Scientist: The target is a VOC family protein from a Deltaproteobacteria bacterium: MMQLDHTIIPVKNKEEAAGLITKLFGLPNPETTGHFCAVKINDSLTFDFANSKNINSHHYAFWVDTKTFKEILGKVRAEKIIIGSKPLERDDQVGERENSKHFYFFDPDGHNWEVMVRK

The starting nanobody, numbered sequentially rather than by antibody convention, is: QVQLQESGGGLVQAGDSLRLSCTTSGSISSIKTMGWFRQAPGEEREFGASIFRNGGTNYADSVKGRFTISRDNAKNTVYLQMNSLKAEDTAVYYCAASDSYAYRKAEYYDYWGQGTQVTVSS

Co-folded model of the target and the binder:
Amino acid sequence: MMQLDHTIIPVKNKEEAAGLITKLFGLPNPETTGHFCAVKINDSLTFDFANSKNINSHHYAFWVDTKTFKEILGKVRAEKIIIGSKPLERDDQVGERENSKHFYFFDPDGHNWEVMVRK
Amino acid sequence: QVQLQESGGGLVQAGDSLRLSCTTSGSISSIKTMGWFRQAPGEEREFGASIFRNGGTNYADSVKGRFTISRDNAKNTVYLQMNSLKAEDTAVYYCAASDSYAYRKAEYYDYWGQGTQVTVSS
């Protein structure tokens, strides 16, 4: 069985970006190791934030439980980050599908984050 | 406390360029977003452009490609370069700052300048 262990997230300021993501997602504080600010996403996945001059926007999506969905949404709104119901929208709405809810937001580096919950 | 001072407004002809400046002072270490809003007579205040402290920029569709927001951290100054000005750009331009990653919602901005008039004659 193949499992993603880690990936590098290019950002303008690794400490600031990792700090924001851990705050929004309720994750353990980042650990800085050389070039990386590491954020433990779960028991098997780490995001390594690294400073870069050139940043192409990427999309990151997570299935979460109902409690976590509400907590992340509340924290994103407390940071006054506008959410969207569709990938490129900033309509400040939670989107719905037949059996799920979701929302998108952009971080200051332009990466697009999606949080989904099954109904 | 944060103070914002706009400058660079004035009367120009359609097609001209103009650069607005906004200098910040006071307790500025908490500021995450700087923005420019504008208000034409009889209209609601409208988002123009914003810049995050990491340098990321956002633009309203009506100004994208013609306006450029930038900052000089050494001078604590944010600029709005306005090119190819049109009569529709006539408005009071307000500099605003937020302690959060605000985008286009004016109510998310915590500090405001007094405004500078830009008038574009046809």
């Amino acid at each position: 069985m193949m499992q993603l262990d880690h990936t590098i997230i290019p950002v303008k300021n690794k400490e600031e970006a990792a700090g924001l993501i851990t705050k929004l997602f309720g994750l353990p504080n980042p650990e800085t190791t050389g070039h990386f600010c590491a954020v433990k996403i779960n028991d098997s996945l780490t995001f390594d934030f690294a400073n870069s001059k050139n940043i192409n926007s990427h999309h990151y999506a997570f299935w979460v439980d109902t409690k976590t969905f509400k907590e992340i949404l509340g924290k994103v709104r407390a940071e006054k980050i506008i959410i969207g119901s569709k990938p490129l929208e900033r309509d400040d709405q939670v989107g719905e599908r037949e059996n799920s809810k979701h929302f998108y937001f952009f971080d200051p580096d332009g990466h697009n984050w999606e949080v989904m919950v099954r109904k | 406390q944060v103070q914002l001072q706009e400058s660079g407004g004035g009367l120009v002809q359609a097609g001209d360029s103009l650069r607005l400046s906004c200098t910040t002072s006071g307790s500025i270490s908490s500021i995450k977003t700087m923005g420019w809003f504008r208000q034409a007579p009889g209209e609601e205040r409208e988002f123009g452009a914003s810049i995050f402290r990491n340098g990321g920029t956002n633009y309203a569709d009506s100004v994208k490609g013609r306006f450029t927001i930038s900052r000089d951290n050494a001078k604590n100054t944010v600029y709005l370069q306005m090119n190819s000005l049109k009569a529709e750009d006539t408005a009071v331009y307000y500099c605003a700052a937020s302690d959060s990653y605000a985008y286009r919602k004016a109510e998310y901005y915590d500090y405001w300048g007094q405004g500078t008039q830009v008038t574009v004659s046809s």

Colleague: Every structure and outcome here is computed, with nothing measured in a lab.

Scientist: Tell me what Ser100Asn in the binder's CDR3 does to affinity.

Colleague: It lowers predicted affinity. Ser100 rests against the target's Lys80, and with asparagine no reliable binding arrangement emerges. The larger amide may fit poorly there. The starting design remains our template.

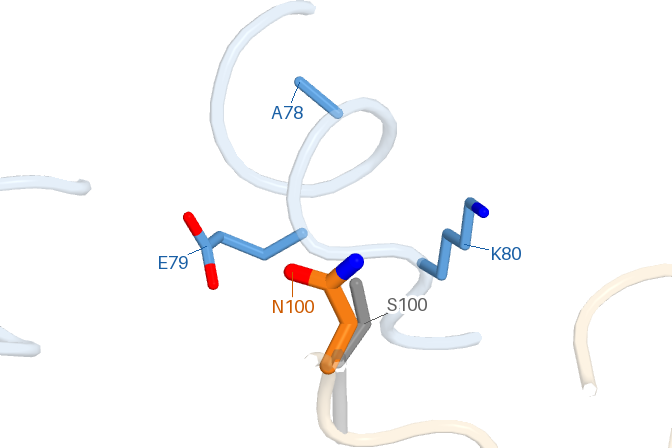
Ser100Asn overlaid on the template's pose near target Ala78, Glu79 and Lys80, with the old side chain gray, the new one orange and target residues blue. Throughout, dashed lines are the polar contacts of just the one model drawn; the discussion ignores those that don't recur across predictions.

Scientist: Does the nanobody bind better with Tyr101His + Tyr103Phe in CDR3?

Colleague: No, it's predicted to bind worse. Tyr101 hydrogen-bonds to target Glu16 and lies against Leu20 and Pro108, while Tyr103 meets target Ile82 and Arg90. The variant's placement is uncertain, and either the smaller ring at 101 or the missing hydroxyl at 103 could be responsible.

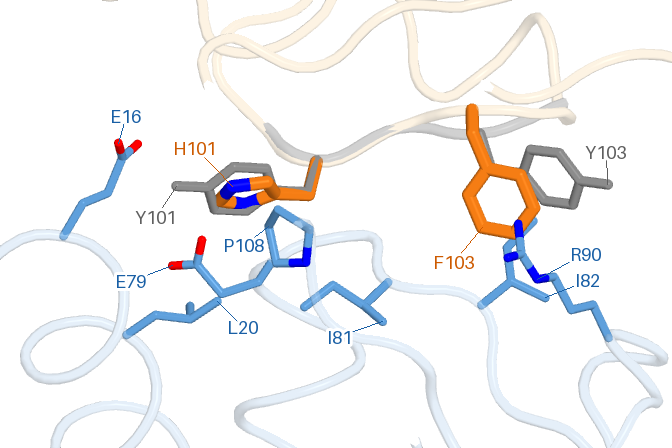
Tyr101His + Tyr103Phe overlaid on the template's pose near target Glu16, Leu20, Ile82, Arg90 and Pro108.

Scientist: What is the expected outcome of Arg53Lys in CDR2?

Colleague: Probably diminished binding. Arg53 lies along target Glu16 and forms a salt bridge with it. Lysine keeps the charge but yields no dependable pose, suggesting that arginine's reach or broad guanidinium group matters.

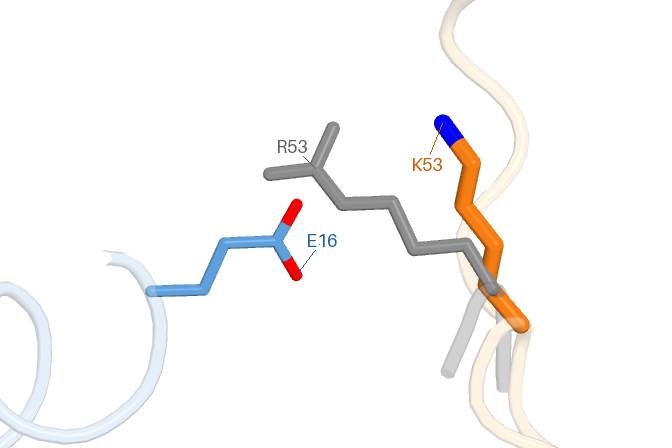
Arg53Lys beside target Glu16.

Scientist: Should Tyr108Phe in CDR3 be avoided?

Colleague: Yes, predicted binding drops. The binder's Tyr108 leans on target Lys80, and removing just its hydroxyl leaves the complex uncertain. A polar group may be preferable beside that lysine.

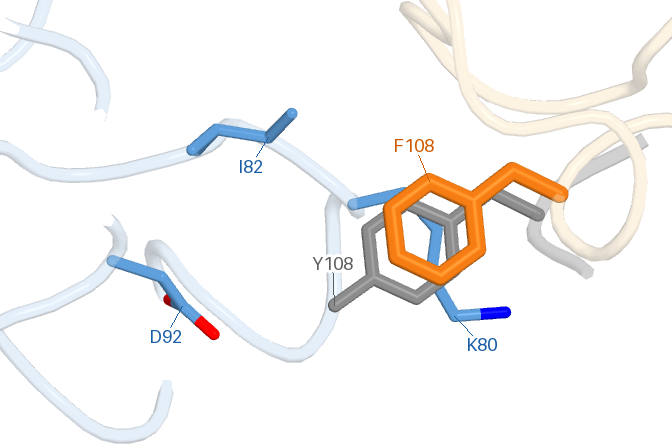
Tyr108Phe with target Lys80, Ile82 and Asp92.

Scientist: Would Arg104Lys + Tyr108Glu, both in CDR3, compromise the binder's hold?

Colleague: Yes, the modelled hold weakens. In the template, Arg104 hydrogen-bonds to the backbone of target Arg90, and Tyr108 meets target Lys80. Glutamate could in principle complement that lysine, but the variant can't be placed reliably, and neither mutation can be blamed alone.

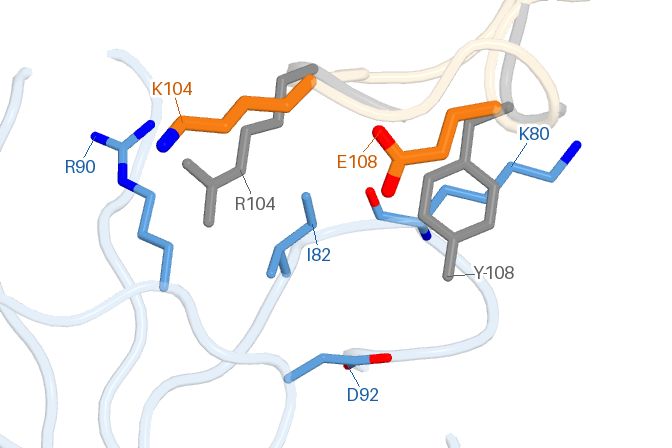
Arg104Lys + Tyr108Glu overlaid on the template's pose near target Lys80, Ile82, Arg90 and Asp92.

Scientist: Tell me what Gly56Thr in CDR2 does to affinity.

Colleague: It raises computed affinity. Glycine only grazes target Lys12 and Pro108, whereas threonine hydrogen-bonds to Lys12 and the Pro108 backbone. A short hydroxyl-bearing side chain seems to reach polar partners that glycine leaves unused. This variant becomes the template.

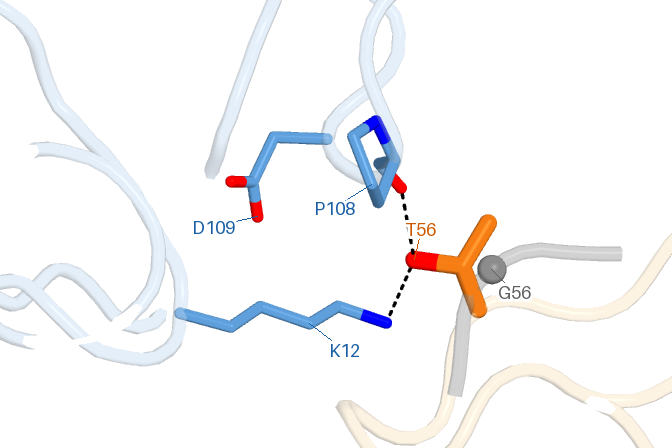
Gly56Thr with target Lys12, Pro108 and Asp109.

Scientist: Is binding better with Thr56Arg at that same position?

Colleague: No, it's predicted to be worse. Arginine trades threonine's hydrogen bonds for one to the backbone of target Asp109, and settles against Asp109 and Gly110. The binder's Lys32 also loses its salt bridge to target Glu79. Arginine may simply overshoot threonine's partners, and Thr56 stays.

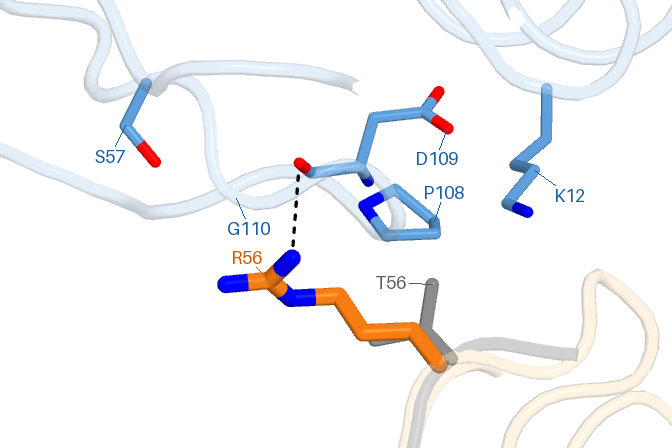
Thr56Arg with target Lys12, Pro108, Asp109 and Gly110.

Scientist: What outcome is expected from Asn54Tyr in CDR2?

Colleague: Probably greatly diminished binding. Asn54 sits against target Lys12 and hydrogen-bonds to Asp109 and the Pro108 backbone. Tyrosine gives no convincing complex, plausibly because its bulky ring can't reproduce the small amide's bonds.

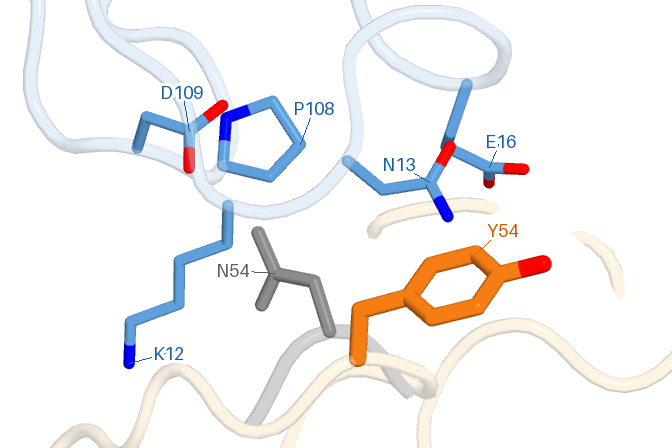
Asn54Tyr with target Lys12, Asn13, Glu16, Pro108 and Asp109.

Scientist: Should Phe52Tyr + Tyr108Asp, spanning CDR2 and CDR3, be avoided?

Colleague: No, the pair boosts predicted binding greatly and joins the template. The ring at 52 still rests on target Pro108. Asp108 gives up tyrosine's contact with target Ile82 but keeps Lys80, whose charge may suit it, although no salt bridge appears.

Nearby, target Glu79 gains contact with binder Ser100 and a backbone-to-backbone hydrogen bond with binder Tyr101, while Tyr103 loses a hydrogen bond to target Arg90. CDR3 may be seating better, but the credit belongs to the pair.

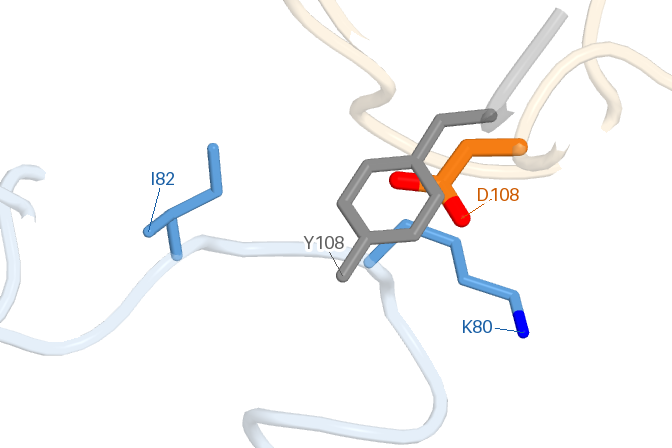
Tyr108Asp with target Lys80 and Ile82.

Scientist: Would Lys105Tyr + Asp108Arg in CDR3 compromise the hold?

Colleague: Yes, severely, according to the prediction. Tyrosine can't replace Lys105's salt bridge to target Asp92, and arginine puts a positive charge where Asp108 meets target Lys80. Either could hurt, though the new contacts are too uncertain to describe.

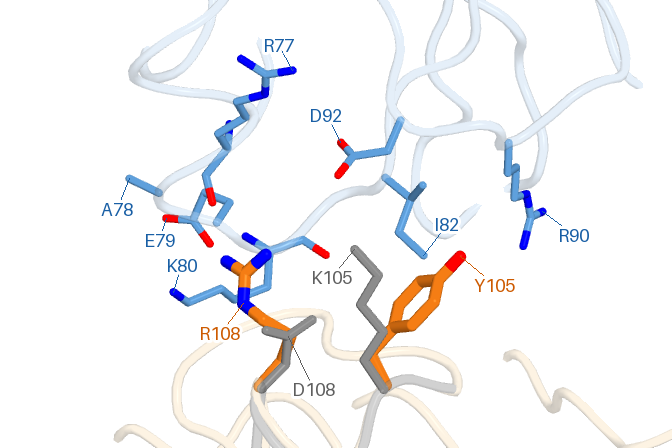
Lys105Tyr + Asp108Arg overlaid on the template's pose near target Glu79, Lys80, Ile82, Arg90 and Asp92.

Scientist: Tell me what Tyr103Trp in CDR3 does to affinity.

Colleague: It raises predicted affinity, so the template takes it on. Both rings lie against target Ile82 and Arg90. The unchanged partners don't explain the gain, but the broader indole may cover isoleucine and the arginine side chain more fully.

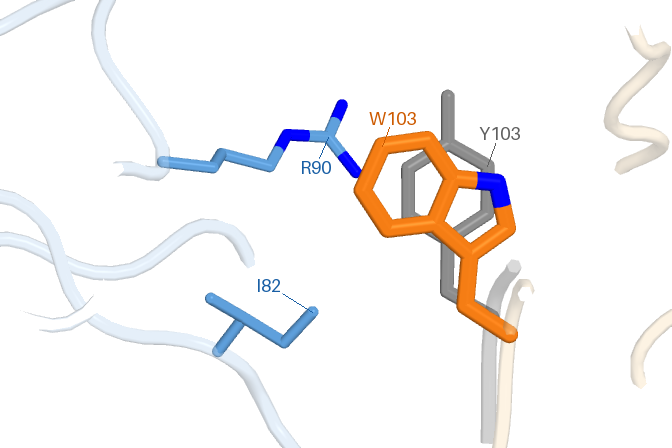
Tyr103Trp with target Ile82 and Arg90.

Scientist: Does the nanobody bind better with Tyr101Lys?

Colleague: No, it's expected to bind far worse. Tyr101 nestles against target Leu20 and Pro108 while its backbone bonds to that of Glu79. With lysine, no trustworthy pose remains. A flexible, charged chain is probably a poor substitute for a ring on this nonpolar patch.

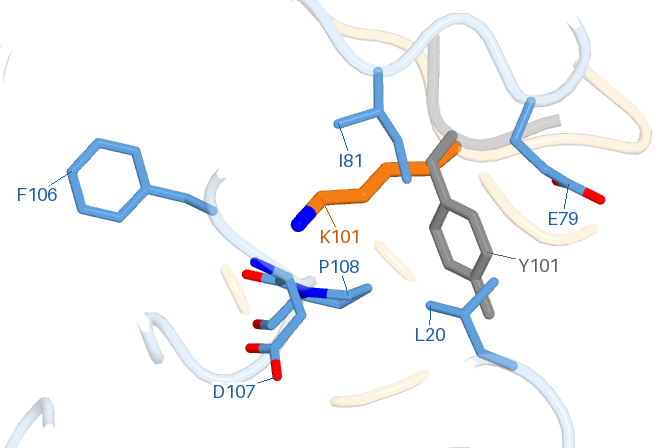
Tyr101Lys overlaid on the template's pose near target Leu20, Glu79, Ile81 and Pro108.

Scientist: What is the expected outcome of Tyr52Arg + Tyr101Trp?

Colleague: Probably much weaker binding. Both tyrosines touch target Pro108, and Tyr101 also reaches Leu20. The variant's arrangement is unresolved. Arginine removes an aromatic partner for the proline, and tryptophan may be too large, but their effects can't be separated.

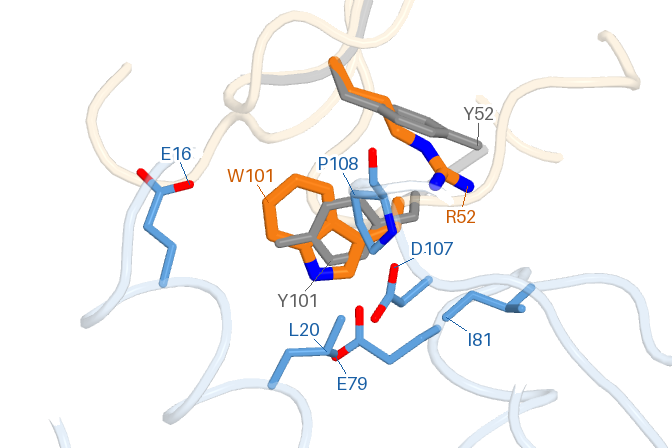
Tyr52Arg + Tyr101Trp overlaid on the template's pose near target Glu16, Leu20, Ile81 and Pro108.

Scientist: Should Ala102Pro in CDR3 be avoided?

Colleague: No, it improves modelled binding and enters the template. Like alanine, proline only brushes target Glu79 and Lys80, so its direct contacts offer no explanation. It may stiffen the loop in a useful shape. Elsewhere, binder Lys32 loses both its salt bridge to target Glu79 and a potentially repulsive approach to target Lys23.

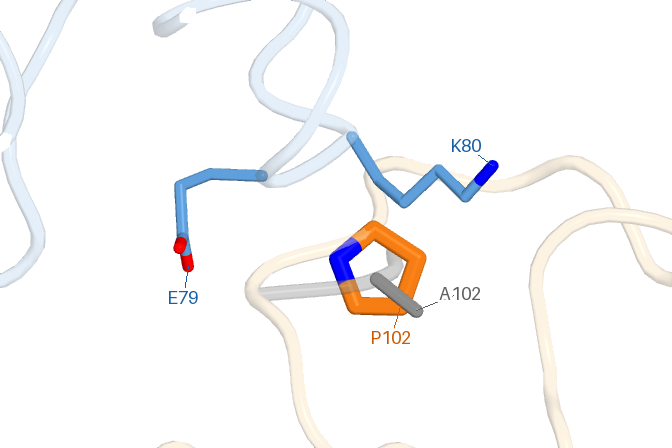
Ala102Pro with target Glu79 and Lys80.

Scientist: Would Asn54His in CDR2 loosen the binder's hold?

Colleague: Yes, the computed hold weakens. Histidine contacts target Asn13 and Glu16, hydrogen-bonding to the latter, but gives up asparagine's links to Lys12, Pro108 and Asp109. As with tyrosine, a ring seems less suitable here than the compact amide.

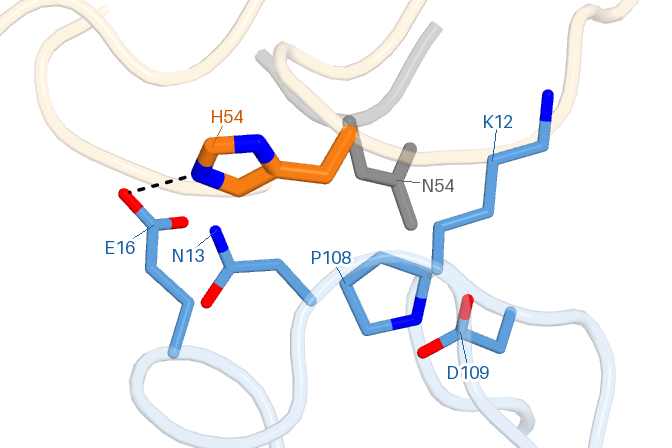
Asn54His with target Lys12, Asn13, Glu16, Pro108 and Asp109.

Scientist: Tell me what Tyr101Arg + Pro102Gly does to affinity.

Colleague: It lowers predicted affinity sharply. In the template, Tyr101 covers target Leu20, Ile81 and Pro108, while Pro102 skims Glu79 and Lys80. The variant has no clear placement. Charge on a nonpolar patch, a floppier loop, or both could account for the drop.

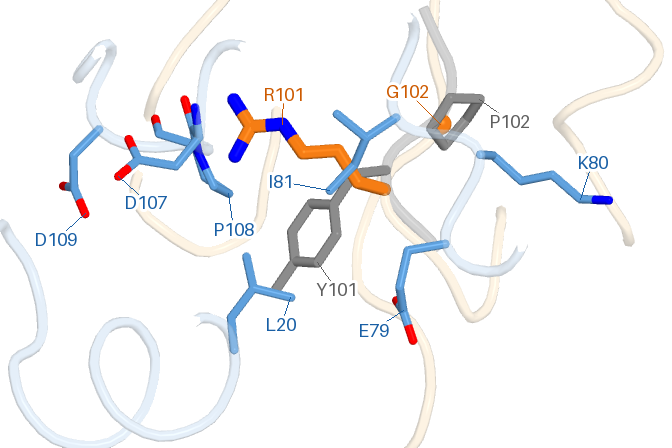
Tyr101Arg + Pro102Gly overlaid on the template's pose near target Leu20, Glu79, Lys80, Ile81 and Pro108.

Scientist: Which design is best overall?

Colleague: The template carrying Phe52Tyr + Gly56Thr + Ala102Pro + Tyr103Trp + Tyr108Asp. Its interface is confidently modelled, and it's predicted to bind far better than the starting nanobody.

Its sequence is: QVQLQESGGGLVQAGDSLRLSCTTSGSISSIKTMGWFRQAPGEEREFGASIYRNGTTNYADSVKGRFTISRDNAKNTVYLQMNSLKAEDTAVYYCAASDSYPWRKAEDYDYWGQGTQVTVSS

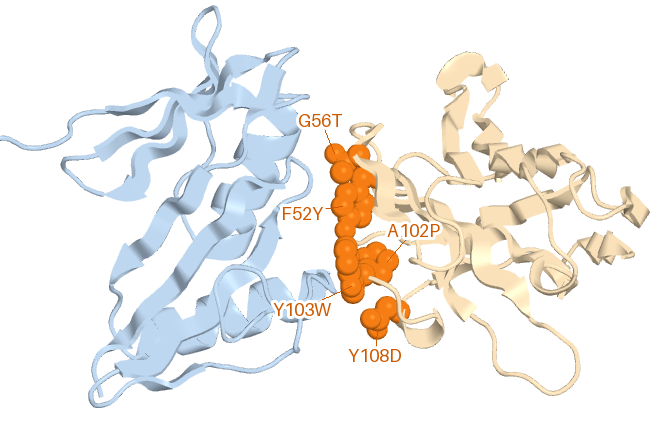
The whole final complex, with the target pale blue, the binder pale orange and side chains that differ from the start as orange spheres.

Scientist: So what does this target want from a binder?

Colleague: In CDR2, the predictions favor closely matched polar side chains. Arg53 pairs with Glu16 on a target helix, while compact Asn54 and Thr56 hydrogen-bond to the target loops bearing Lys12, Pro108 and Asp109. Beside them, aromatic Tyr52 rests on that proline.

In CDR3, they favor Tyr101 on the target's nonpolar Leu20, Ile81 and Pro108, and a broad Trp103 against its Ile82 and Arg90. Small Ser100 sits by target Glu79 and Lys80, and Pro102 may steady the loop. Asp108 also meets Lys80, though its benefit is seen only together with Tyr52.

They disfavor lysine at binder positions 53 and 101, rings at 54, arginine at 56, asparagine at 100 and phenylalanine at 108. Other replacements for Tyr101, and arginine at 108, also fare poorly, but that evidence comes only from paired mutations.